How a nanobody's side chains meet a thioredoxin-like surface

A tryptophan directly followed by a cysteine, a proline, an aspartate and a second cysteine is the most distinctive feature of this target, thioredoxin domain-containing protein 17 from Trichoplax. Thioredoxin-family proteins typically use such a cysteine pair for redox chemistry. The sequence shown may be only one domain of the protein.

Target sequence: MARLAVVGLKELLQVIAENKSRYTTIFVKYYGDYDDHGLSWCPDCVKAEPIIDKIFSELKDNVLLVSCAVGDRPKWKDQENEFRKHEIIQLKSIPTLIEWGTVRYFT

The tryptophan is W41. Around it lie an acidic loop (D35, D36), H37, L39 and a helix carrying V46, E49 and D53. The binder is a nanobody, which reaches its target mainly through three loops, CDR1, CDR2 and CDR3. Both chains are numbered sequentially from their first residue.

Starting binder: QVQLVESGGGLVQAGGSLRLSCAASGFTISNYPMAWYRQAPGKEREWVAAITISGDIKRYADSVKGRFTISRDNAKNTVYLQMNSLKPEDTAVYYCNVRTYTPDGSIEDYWGQGTQVTVSA

A model of the two together, with the target as the first chain:
Amino acid sequence: MARLAVVGLKELLQVIAENKSRYTTIFVKYYGDYDDHGLSWCPDCVKAEPIIDKIFSELKDNVLLVSCAVGDRPKWKDQENEFRKHEIIQLKSIPTLIEWGTVRYFT
Amino acid sequence: QVQLVESGGGLVQAGGSLRLSCAASGFTISNYPMAWYRQAPGKEREWVAAITISGDIKRYADSVKGRFTISRDNAKNTVYLQMNSLKPEDTAVYYCNVRTYTPDGSIEDYWGQGTQVTVSA
């Protein structure tokens, strides 16, 4: 199982395009960005992080987890946030874990 | 009792390397983000690097990017800072930090006592 981290939609789409032929399954974890101490401004994201980490540590080598920051708190609260507006992603809440290319959500 | 103990500091010539360690006790680091700070004489403490709970994401101050690497070993309850290509301006006391949310949503910081790093020209 492999892990990558990106900030924002442009980096997310680039990483997925670069890796989709290498992995049979790509998951994306959307979360509120970290402060200088490595703590997400999103308390629910902080609580979920070790749970998600444990689940993914047990997965096979053909799985990729992409951790995608959606912005700081002001950017996330803005209804014009690129992840909220995206035609397909249409992100409603964080943390959100999905399998890319499906409608399966894991929260 | 929460305790963070830094080690691995010392005197090194410019261009050299050091590896700092931060041993934690009284809690397990596996559920907490960890960070390194430093404080040069006469200056305020400044952030250097941070690593997320999972270790997936590492962040660095611009002044150390490409030279320093933060890592964690949850089995040893220890965080590391590998410092390469050291410069005299890296001279400081280096501190380990853990930050968390309390049950009521407040933020708390815990600090170690620090380890001295001195880089000679």
């Amino acid at each position: 199982m492999a892990r990558l981290a990106v900030v924002g939609l442009k980096e997310l789409l680039q990483v997925i395009a670069e890796n989709k032929s290498r992995y049979t399954t790509i998951f994306v974890k959307y979360y509120g960005d970290y402060d200088d101490h490595g703590l997400s401004w999103c308390p629910d994201c902080v609580k979920a992080e070790p749970i998600i980490d444990k689940i993914f540590s047990e997965l096979k080598d053909n799985v990729l987890l992409v951790s995608c920051a959606v912005g700081d708190r002001p950017k996330w609260k803005d209804q014009e946030n690129e992840f909220r507006k995206h035609e397909i992603i249409q992100l409603k809440s964080i943390p959100t874990l999905i399998e890319w290319g499906t409608v399966r959500y894991f929260t | 009792q929460v305790q963070l103990v830094e080690s691995g500091g010392g005197l090194v010539q410019a261009g050299g390397s050091l590896r700092l360690s931060c041993a934690a006790s009284g809690f397990t680091i596996s559920n907490y983000p960890m960070a390194w700070y430093r404080q040069a004489p006469g200056k305020e403490r400044e952030w250097v690097a941070a690593i997320t709970i999972s270790g997936d994401i590492k962040r660095y101050a611009d002044s150390v990017k490409g030279r320093f690497t933060i890592s964690r070993d949850n089995a040893k309850n220890t965080v590391y800072l590998q410092m390469n290509s050291l410069k005299p301006e890296d001279t400081a006391v280096y501190y380990c930090n853990v930050r968390t949310y309390t049950p009521d949503g407040s933020i708390e910081d815990y600090w170690g006592q620090g380890t001295q790093v001195t880089v000679s020209a």

Each mutation's effect is inferred from how a structure prediction model rates the modelled interface; the structures are computed too, and nothing here is measured. Whether any of these designs really binds is unknown. The model gives no trustworthy placement for the starting binder, so its contacts cannot be described. Each step below changes the baseline, meaning the best design so far.

1. If the binder carried R99→T in CDR3, would its binding to the target get stronger? No, it is predicted to weaken instead, so R99 stays. Neither version has a reliable pose, so no contact explains the loss. Threonine is shorter than arginine and uncharged, and the loss of reach or charge may be what hurts.

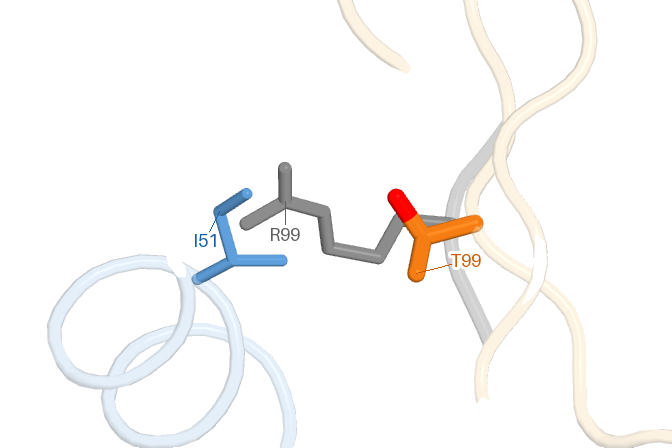
R99→T, with the old side chain gray, the new one orange and the target's I51 blue; the old binder is laid onto the new pose. Only one of the repeated predictions is pictured each time, with dashes for its possible hydrogen bonds; the discussion ignores those that don't recur across predictions.

2. Describe how the I57→V variant, changed in CDR2, binds the target compared with the baseline. It is predicted to bind about equally well, and the baseline keeps I57. V57 rests against the target's Y34, though the earlier contacts of I57 are unknown. Valine is only slightly smaller than isoleucine and just as greasy, which probably makes the exchange a mild one.

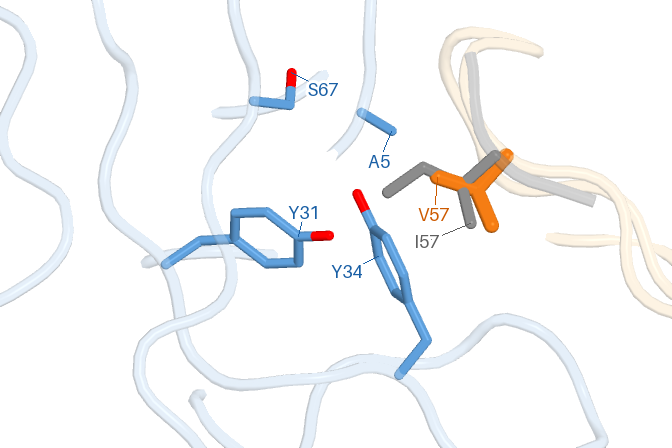
I57→V, drawn with target residues A5, Y31, Y34 and S67.

3. If A35→Y were made in CDR1, would binding to the target suffer? Yes, the prediction is that it would, and A35 is kept. The model places neither version confidently, so the contacts are silent on the cause. Tyrosine is far larger than alanine, and crowding is a reasonable guess.

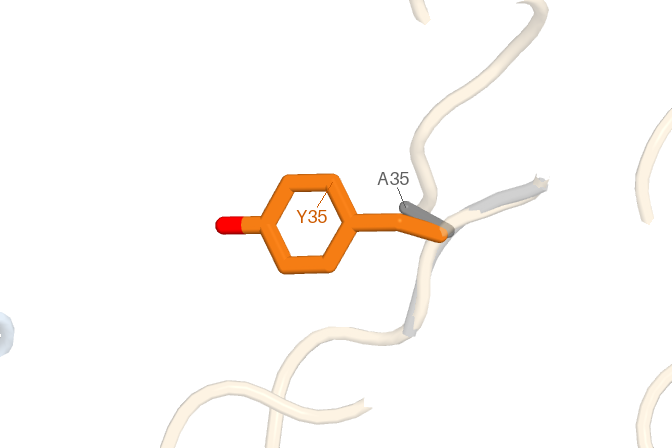
A35→Y, with the old binder laid onto the new pose and no target residue close enough to draw.

4. Gain, loss or no change from S54→H in CDR2? Loss, by the model's estimate, and S54 remains. No dependable pose exists before or after. Histidine is bulkier than serine, so this position may favor something small.

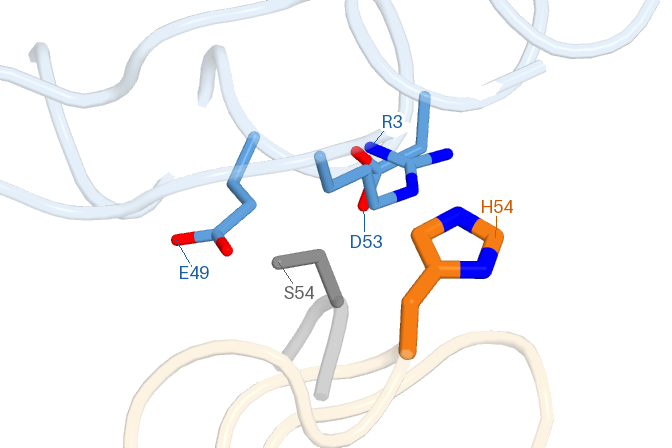
S54→H, drawn with target residues R3, E49 and D53.

5. Explain how D56→G, also in CDR2, changes binding to the target. It is expected to erode binding, so D56 stays in the baseline. The contacts are again unresolved on both sides of the change. Glycine has no side chain, so the mutation removes a negative charge, and that charge may be useful here.

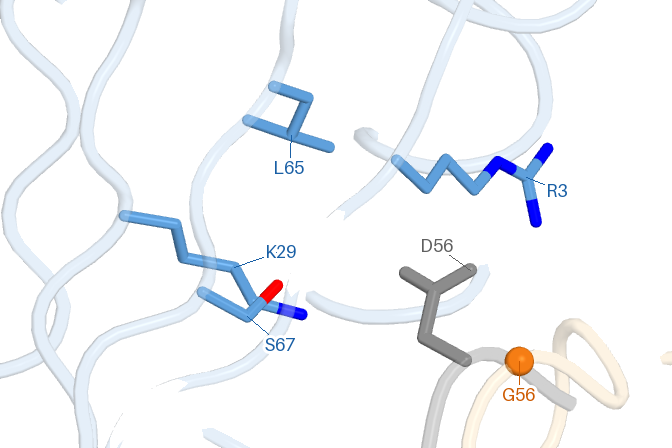
D56→G, drawn with target residues R3, K29, L65 and S67.

6. Is this binder improved by S54→N/Y101→I, one mutation in CDR2 and one in CDR3? It appears not; predicted binding worsens, and neither mutation is carried forward. Without a reliable pose for either version, the loss cannot be divided between them. One possible factor is that isoleucine lacks both the aromatic ring and the polar group of tyrosine.

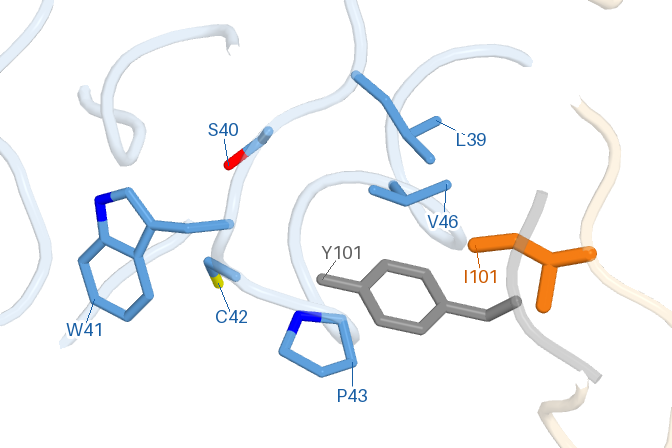
The Y101→I part of the double mutant, drawn with target residues L39, S40, W41, C42, P43 and V46.

7. If the binder carried P33→V in CDR1, would its binding to the target get stronger? No, the model expects it to weaken, and P33 is retained. Valine and proline are both greasy and similar in size, so simple chemistry offers no clear reason, and there are no trustworthy contacts to consult.

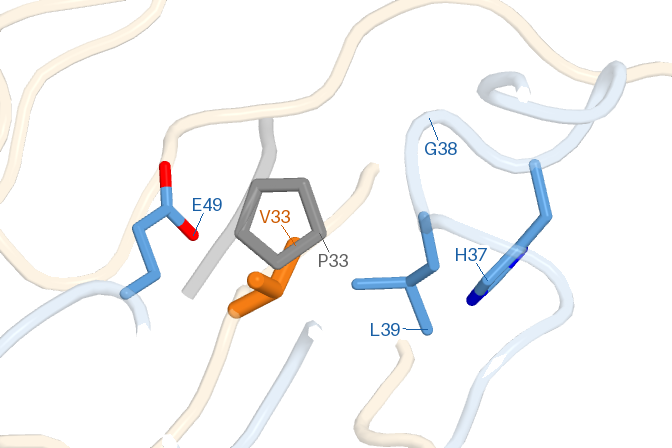
P33→V, drawn with target residues H37, G38, L39 and E49.

8. Describe how the I107→L variant, changed in CDR3, binds the target compared with the baseline. Its predicted binding is about the same, and I107 stays. The contacts are undefined in both versions. Leucine and isoleucine have the same atoms in a different arrangement, so a greasy side chain of equal size is probably all this position notices.

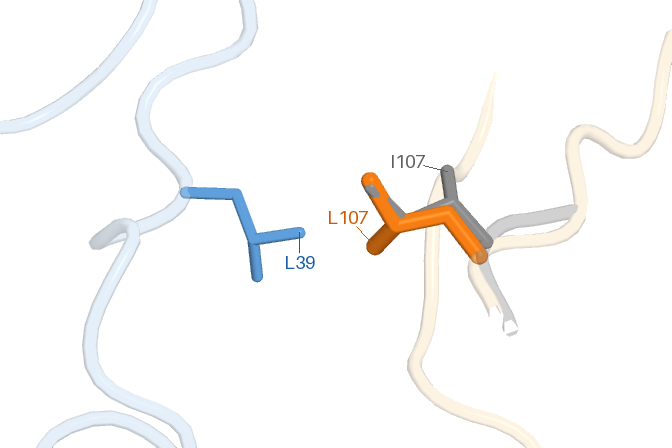
I107→L, drawn with the target's L39.

9. If I53→G were made in CDR2, would binding to the target suffer? Yes, it is predicted to suffer, so I53 is kept. Neither pose can be relied on, but glycine strips away the whole greasy side chain. If I53 helps to cover a greasy patch on the target, that would account for the loss.

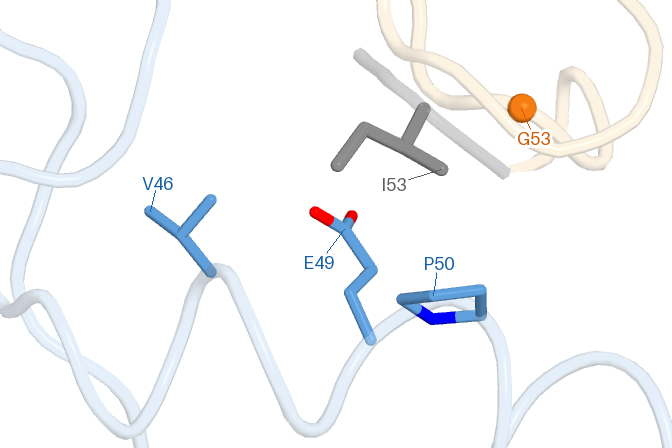
I53→G, drawn with target residues V46, E49 and P50.

10. Gain, loss or no change from P33→K? Loss, according to the prediction, and P33 remains in CDR1. The contacts are unknown before and after. Lysine is long and charged, and may sit poorly where a compact, greasy residue was.

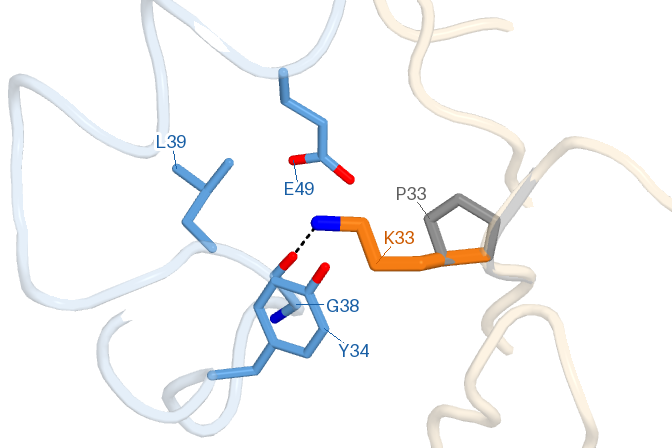
P33→K, with the old binder laid onto the new pose and target residues Y34, G38, L39 and E49 drawn.

11. Explain how D109→G, near the end of CDR3, changes binding to the target. It is predicted to leave binding about as it is, and the baseline keeps D109. G109 makes no lasting contact with the target, while the contacts of D109 are unresolved. The likeliest reading is that this side chain matters little to the interface.

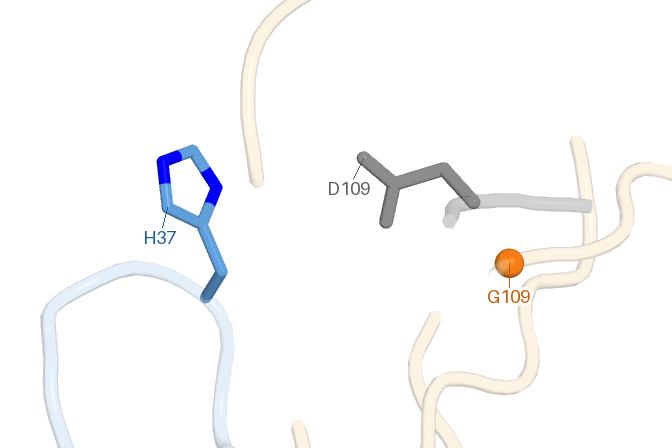
D109→G, drawn with the target's H37.

12. Is this binder improved by P33→A/M34→V, two neighboring mutations in CDR1? It appears so: predicted binding is better, and both mutations enter the baseline. The old contacts are unknown. In the new pose A33 sits against G38 and L39 of the target, while V34 only grazes H37. Both new side chains are smaller than the ones they replace, which may allow a closer fit, but the pair was changed together and neither can take the credit here.

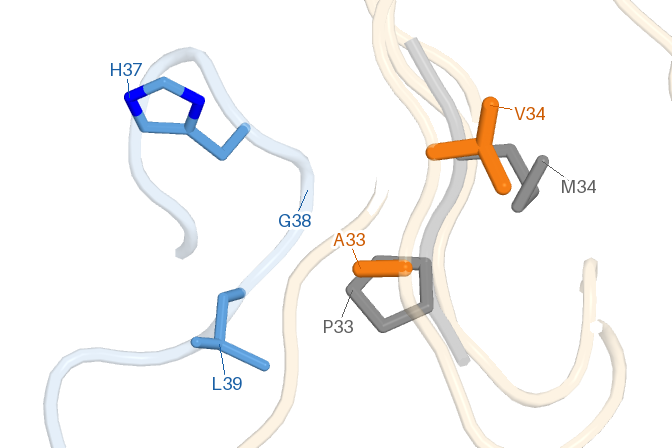
P33→A and M34→V, drawn with target residues H37, G38 and L39.

13. If the binder now carried Y101→R in CDR3, would its binding to the target get stronger? Yes, far stronger by the model's estimate, and R101 joins the baseline. Y101 lay against L39, P43 and V46 and hydrogen-bonded to the backbone of S40. R101 keeps all of that and adds contact with W41. Nearby, I53 comes to rest on V46, and S54 gains a hydrogen bond to E49. The price is A35's contact with H37, I57's with Y31, and a salt bridge from R59 to D33. Arginine is long, and its flat charged end can lie against an aromatic ring, which probably suits W41 in this acidic neighborhood.

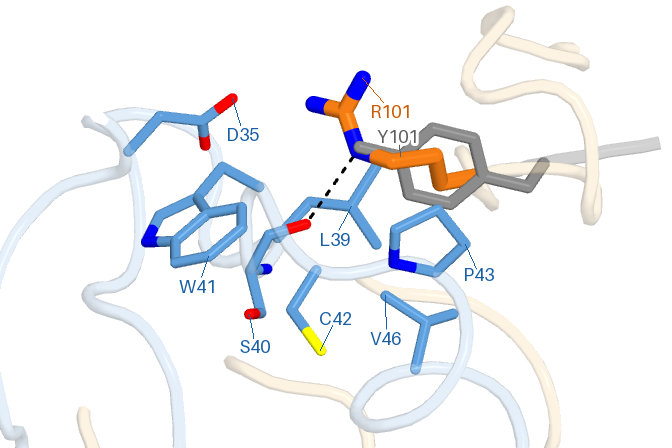
Y101→R, drawn with target residues D35, L39, S40, W41, C42, P43 and V46.

14. Describe how the D56→E variant binds the target compared with the baseline. It is predicted to bind about equally well, and D56 is retained. D56 forms salt bridges with the target's R3 and K29 and a hydrogen bond to S67. E56 gives up R3 but keeps K29 and S67 and adds a hydrogen bond to Y34. Around H37, A35 and N97 gain contacts while Y37 loses its own. The negative charge survives the exchange, which likely explains the even result and fits the loss seen with glycine.

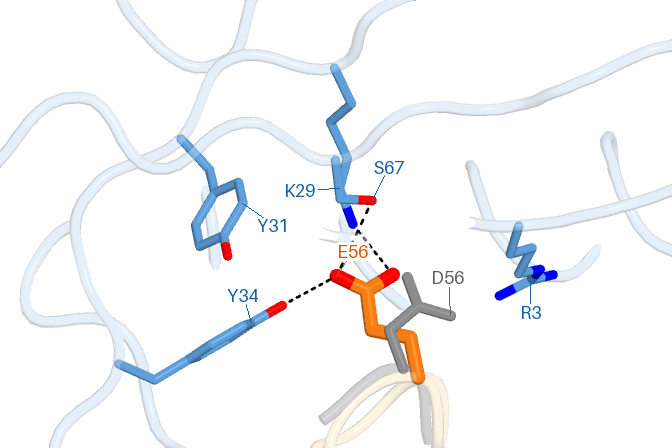
D56→E, drawn with target residues R3, K29, Y31, Y34 and S67.

15. If S30→D/S54→W were made, one in CDR1 and one in CDR2, would binding to the target suffer? Yes, very badly in the prediction, and both serines stay. S30 only brushes P50. S54 does much more: its side chain and its backbone each hydrogen-bond to E49, and it lies against E49 and D53. The double mutant has no dependable pose, so the fate of these contacts is unknown. Tryptophan is probably too bulky for serine's place, yet aspartate also brings a negative charge near acidic residues, and the two effects cannot be separated.

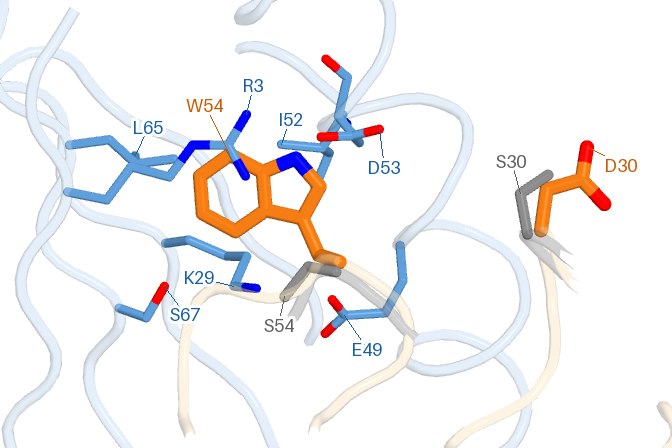
S54→W and S30→D, drawn with target residues R3, K29, E49, I52, D53, L65 and S67.

16. Gain, loss or no change from A33→P, which restores the starting residue? Loss, and a large one by prediction, so A33 stays. P33 touches the same G38 and L39 that A33 does. The damage shows up in CDR2, where T52 loses G38, and I53 loses both its contact with V46 and its backbone hydrogen bond to E49. Proline is larger and stiffer than alanine, and may push the neighboring loop out of place.

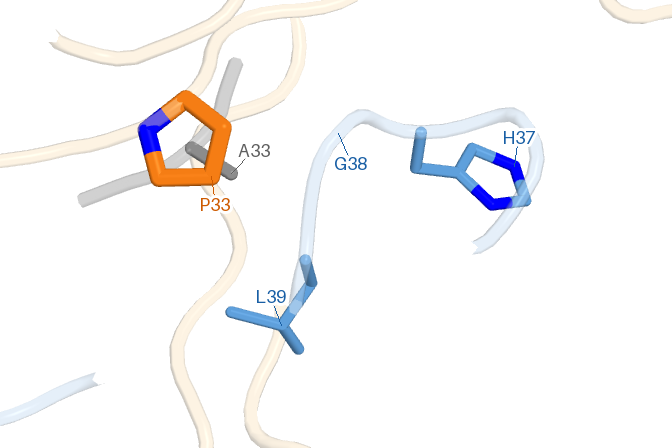
A33→P, drawn with target residues H37, G38 and L39.

17. Explain how V34→M, another return to a starting residue, changes binding to the target. It is predicted to erode binding severely, and V34 is kept. V34 merely grazes H37, and M34 has no trustworthy pose, so direct contact does not account for so large a drop. Methionine's longer side chain may disturb the packing of CDR1.

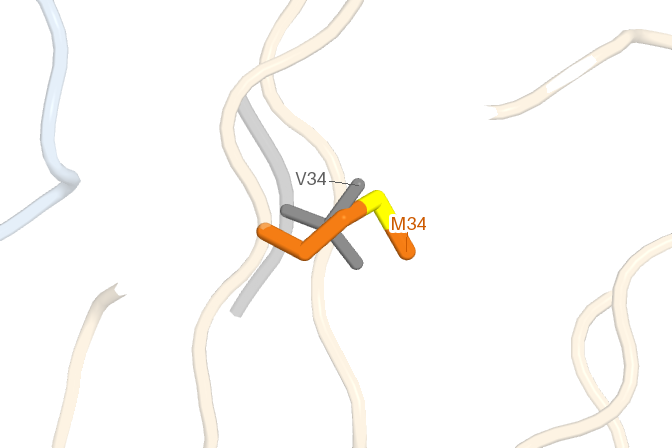
V34→M, with no target residue close enough to draw.

18. Is this binder improved by A35→L in CDR1? It appears so; predicted binding is better, and L35 enters the baseline. A35 has only a faint contact with H37, and L35 has little more, lightly touching D36 and H37. The larger changes lie elsewhere: I53 reaches L39, R101 forms a salt bridge with D35, and I107 settles on H37. In exchange, Y37 loses its hydrogen bond and packing to H37, and A50 leaves H37 as well. Leucine's added greasy bulk may help to settle the loops, though the direct contacts alone do not show it.

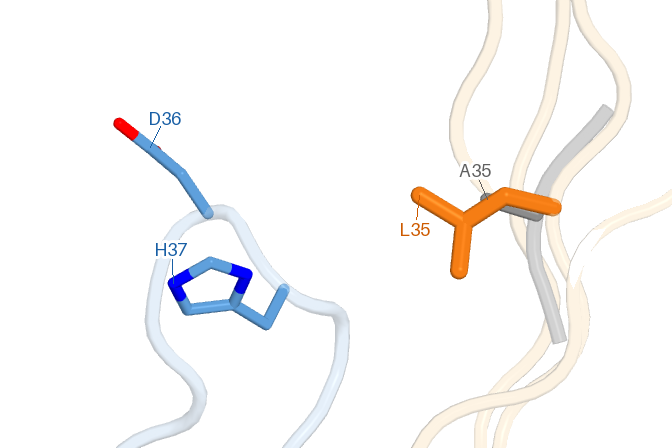
A35→L, drawn with target residues D36 and H37.

The last baseline is the best design overall. It carries P33→A, M34→V, A35→L and Y101→R, and is predicted to bind far better than the starting binder, with moderate confidence in its modelled interface.

Final binder: QVQLVESGGGLVQAGGSLRLSCAASGFTISNYAVLWYRQAPGKEREWVAAITISGDIKRYADSVKGRFTISRDNAKNTVYLQMNSLKPEDTAVYYCNVRTRTPDGSIEDYWGQGTQVTVSA

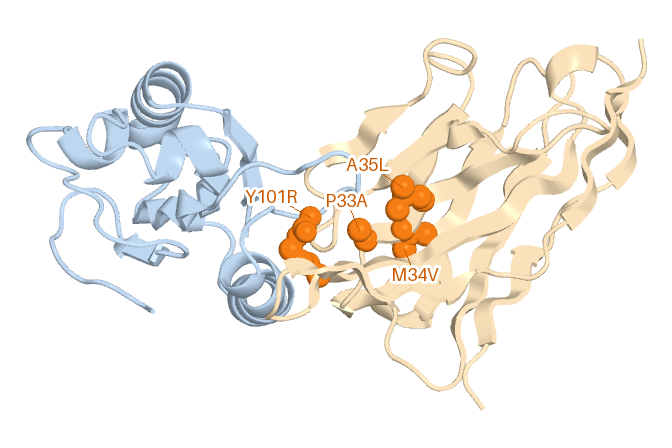
The whole final complex, with the target pale blue, the binder pale orange and the side chains that differ from the start shown as orange spheres.

What does this target want from a binder? The predictions favor a long, positively charged side chain at position 101. In the final model R101 pairs with D35, hydrogen-bonds to the backbone of S40 and lies against W41, P43 and V46. Arginine is also favored over threonine at 99, where it meets H37.

In CDR2, position 53 calls for a greasy side chain against L39, E49 and P50, and glycine there is predicted to cost binding. Position 54 seems to want a small polar residue beside E49: histidine alone is unfavorable, while asparagine and tryptophan were tried only alongside other mutations. Position 56 needs a negative charge near S67, K29 and R3; aspartate and glutamate serve about equally, and glycine does not.

CDR1 is a matter of size. Alanine is favored at 33, against G38 and L39, over proline, with valine and lysine no help in the starting binder. Valine is favored over methionine at 34. Leucine is favored over alanine at 35, while tyrosine was unfavorable there, though in an earlier background.

Some positions are forgiving. Valine for isoleucine at 57, leucine for isoleucine at 107 and glycine for aspartate at 109 all leave predicted binding about the same, at least in the starting binder. The main things to avoid are bulk in the tight parts of CDR1 and at 54, and the loss of charge at 56 or of greasy cover at 53.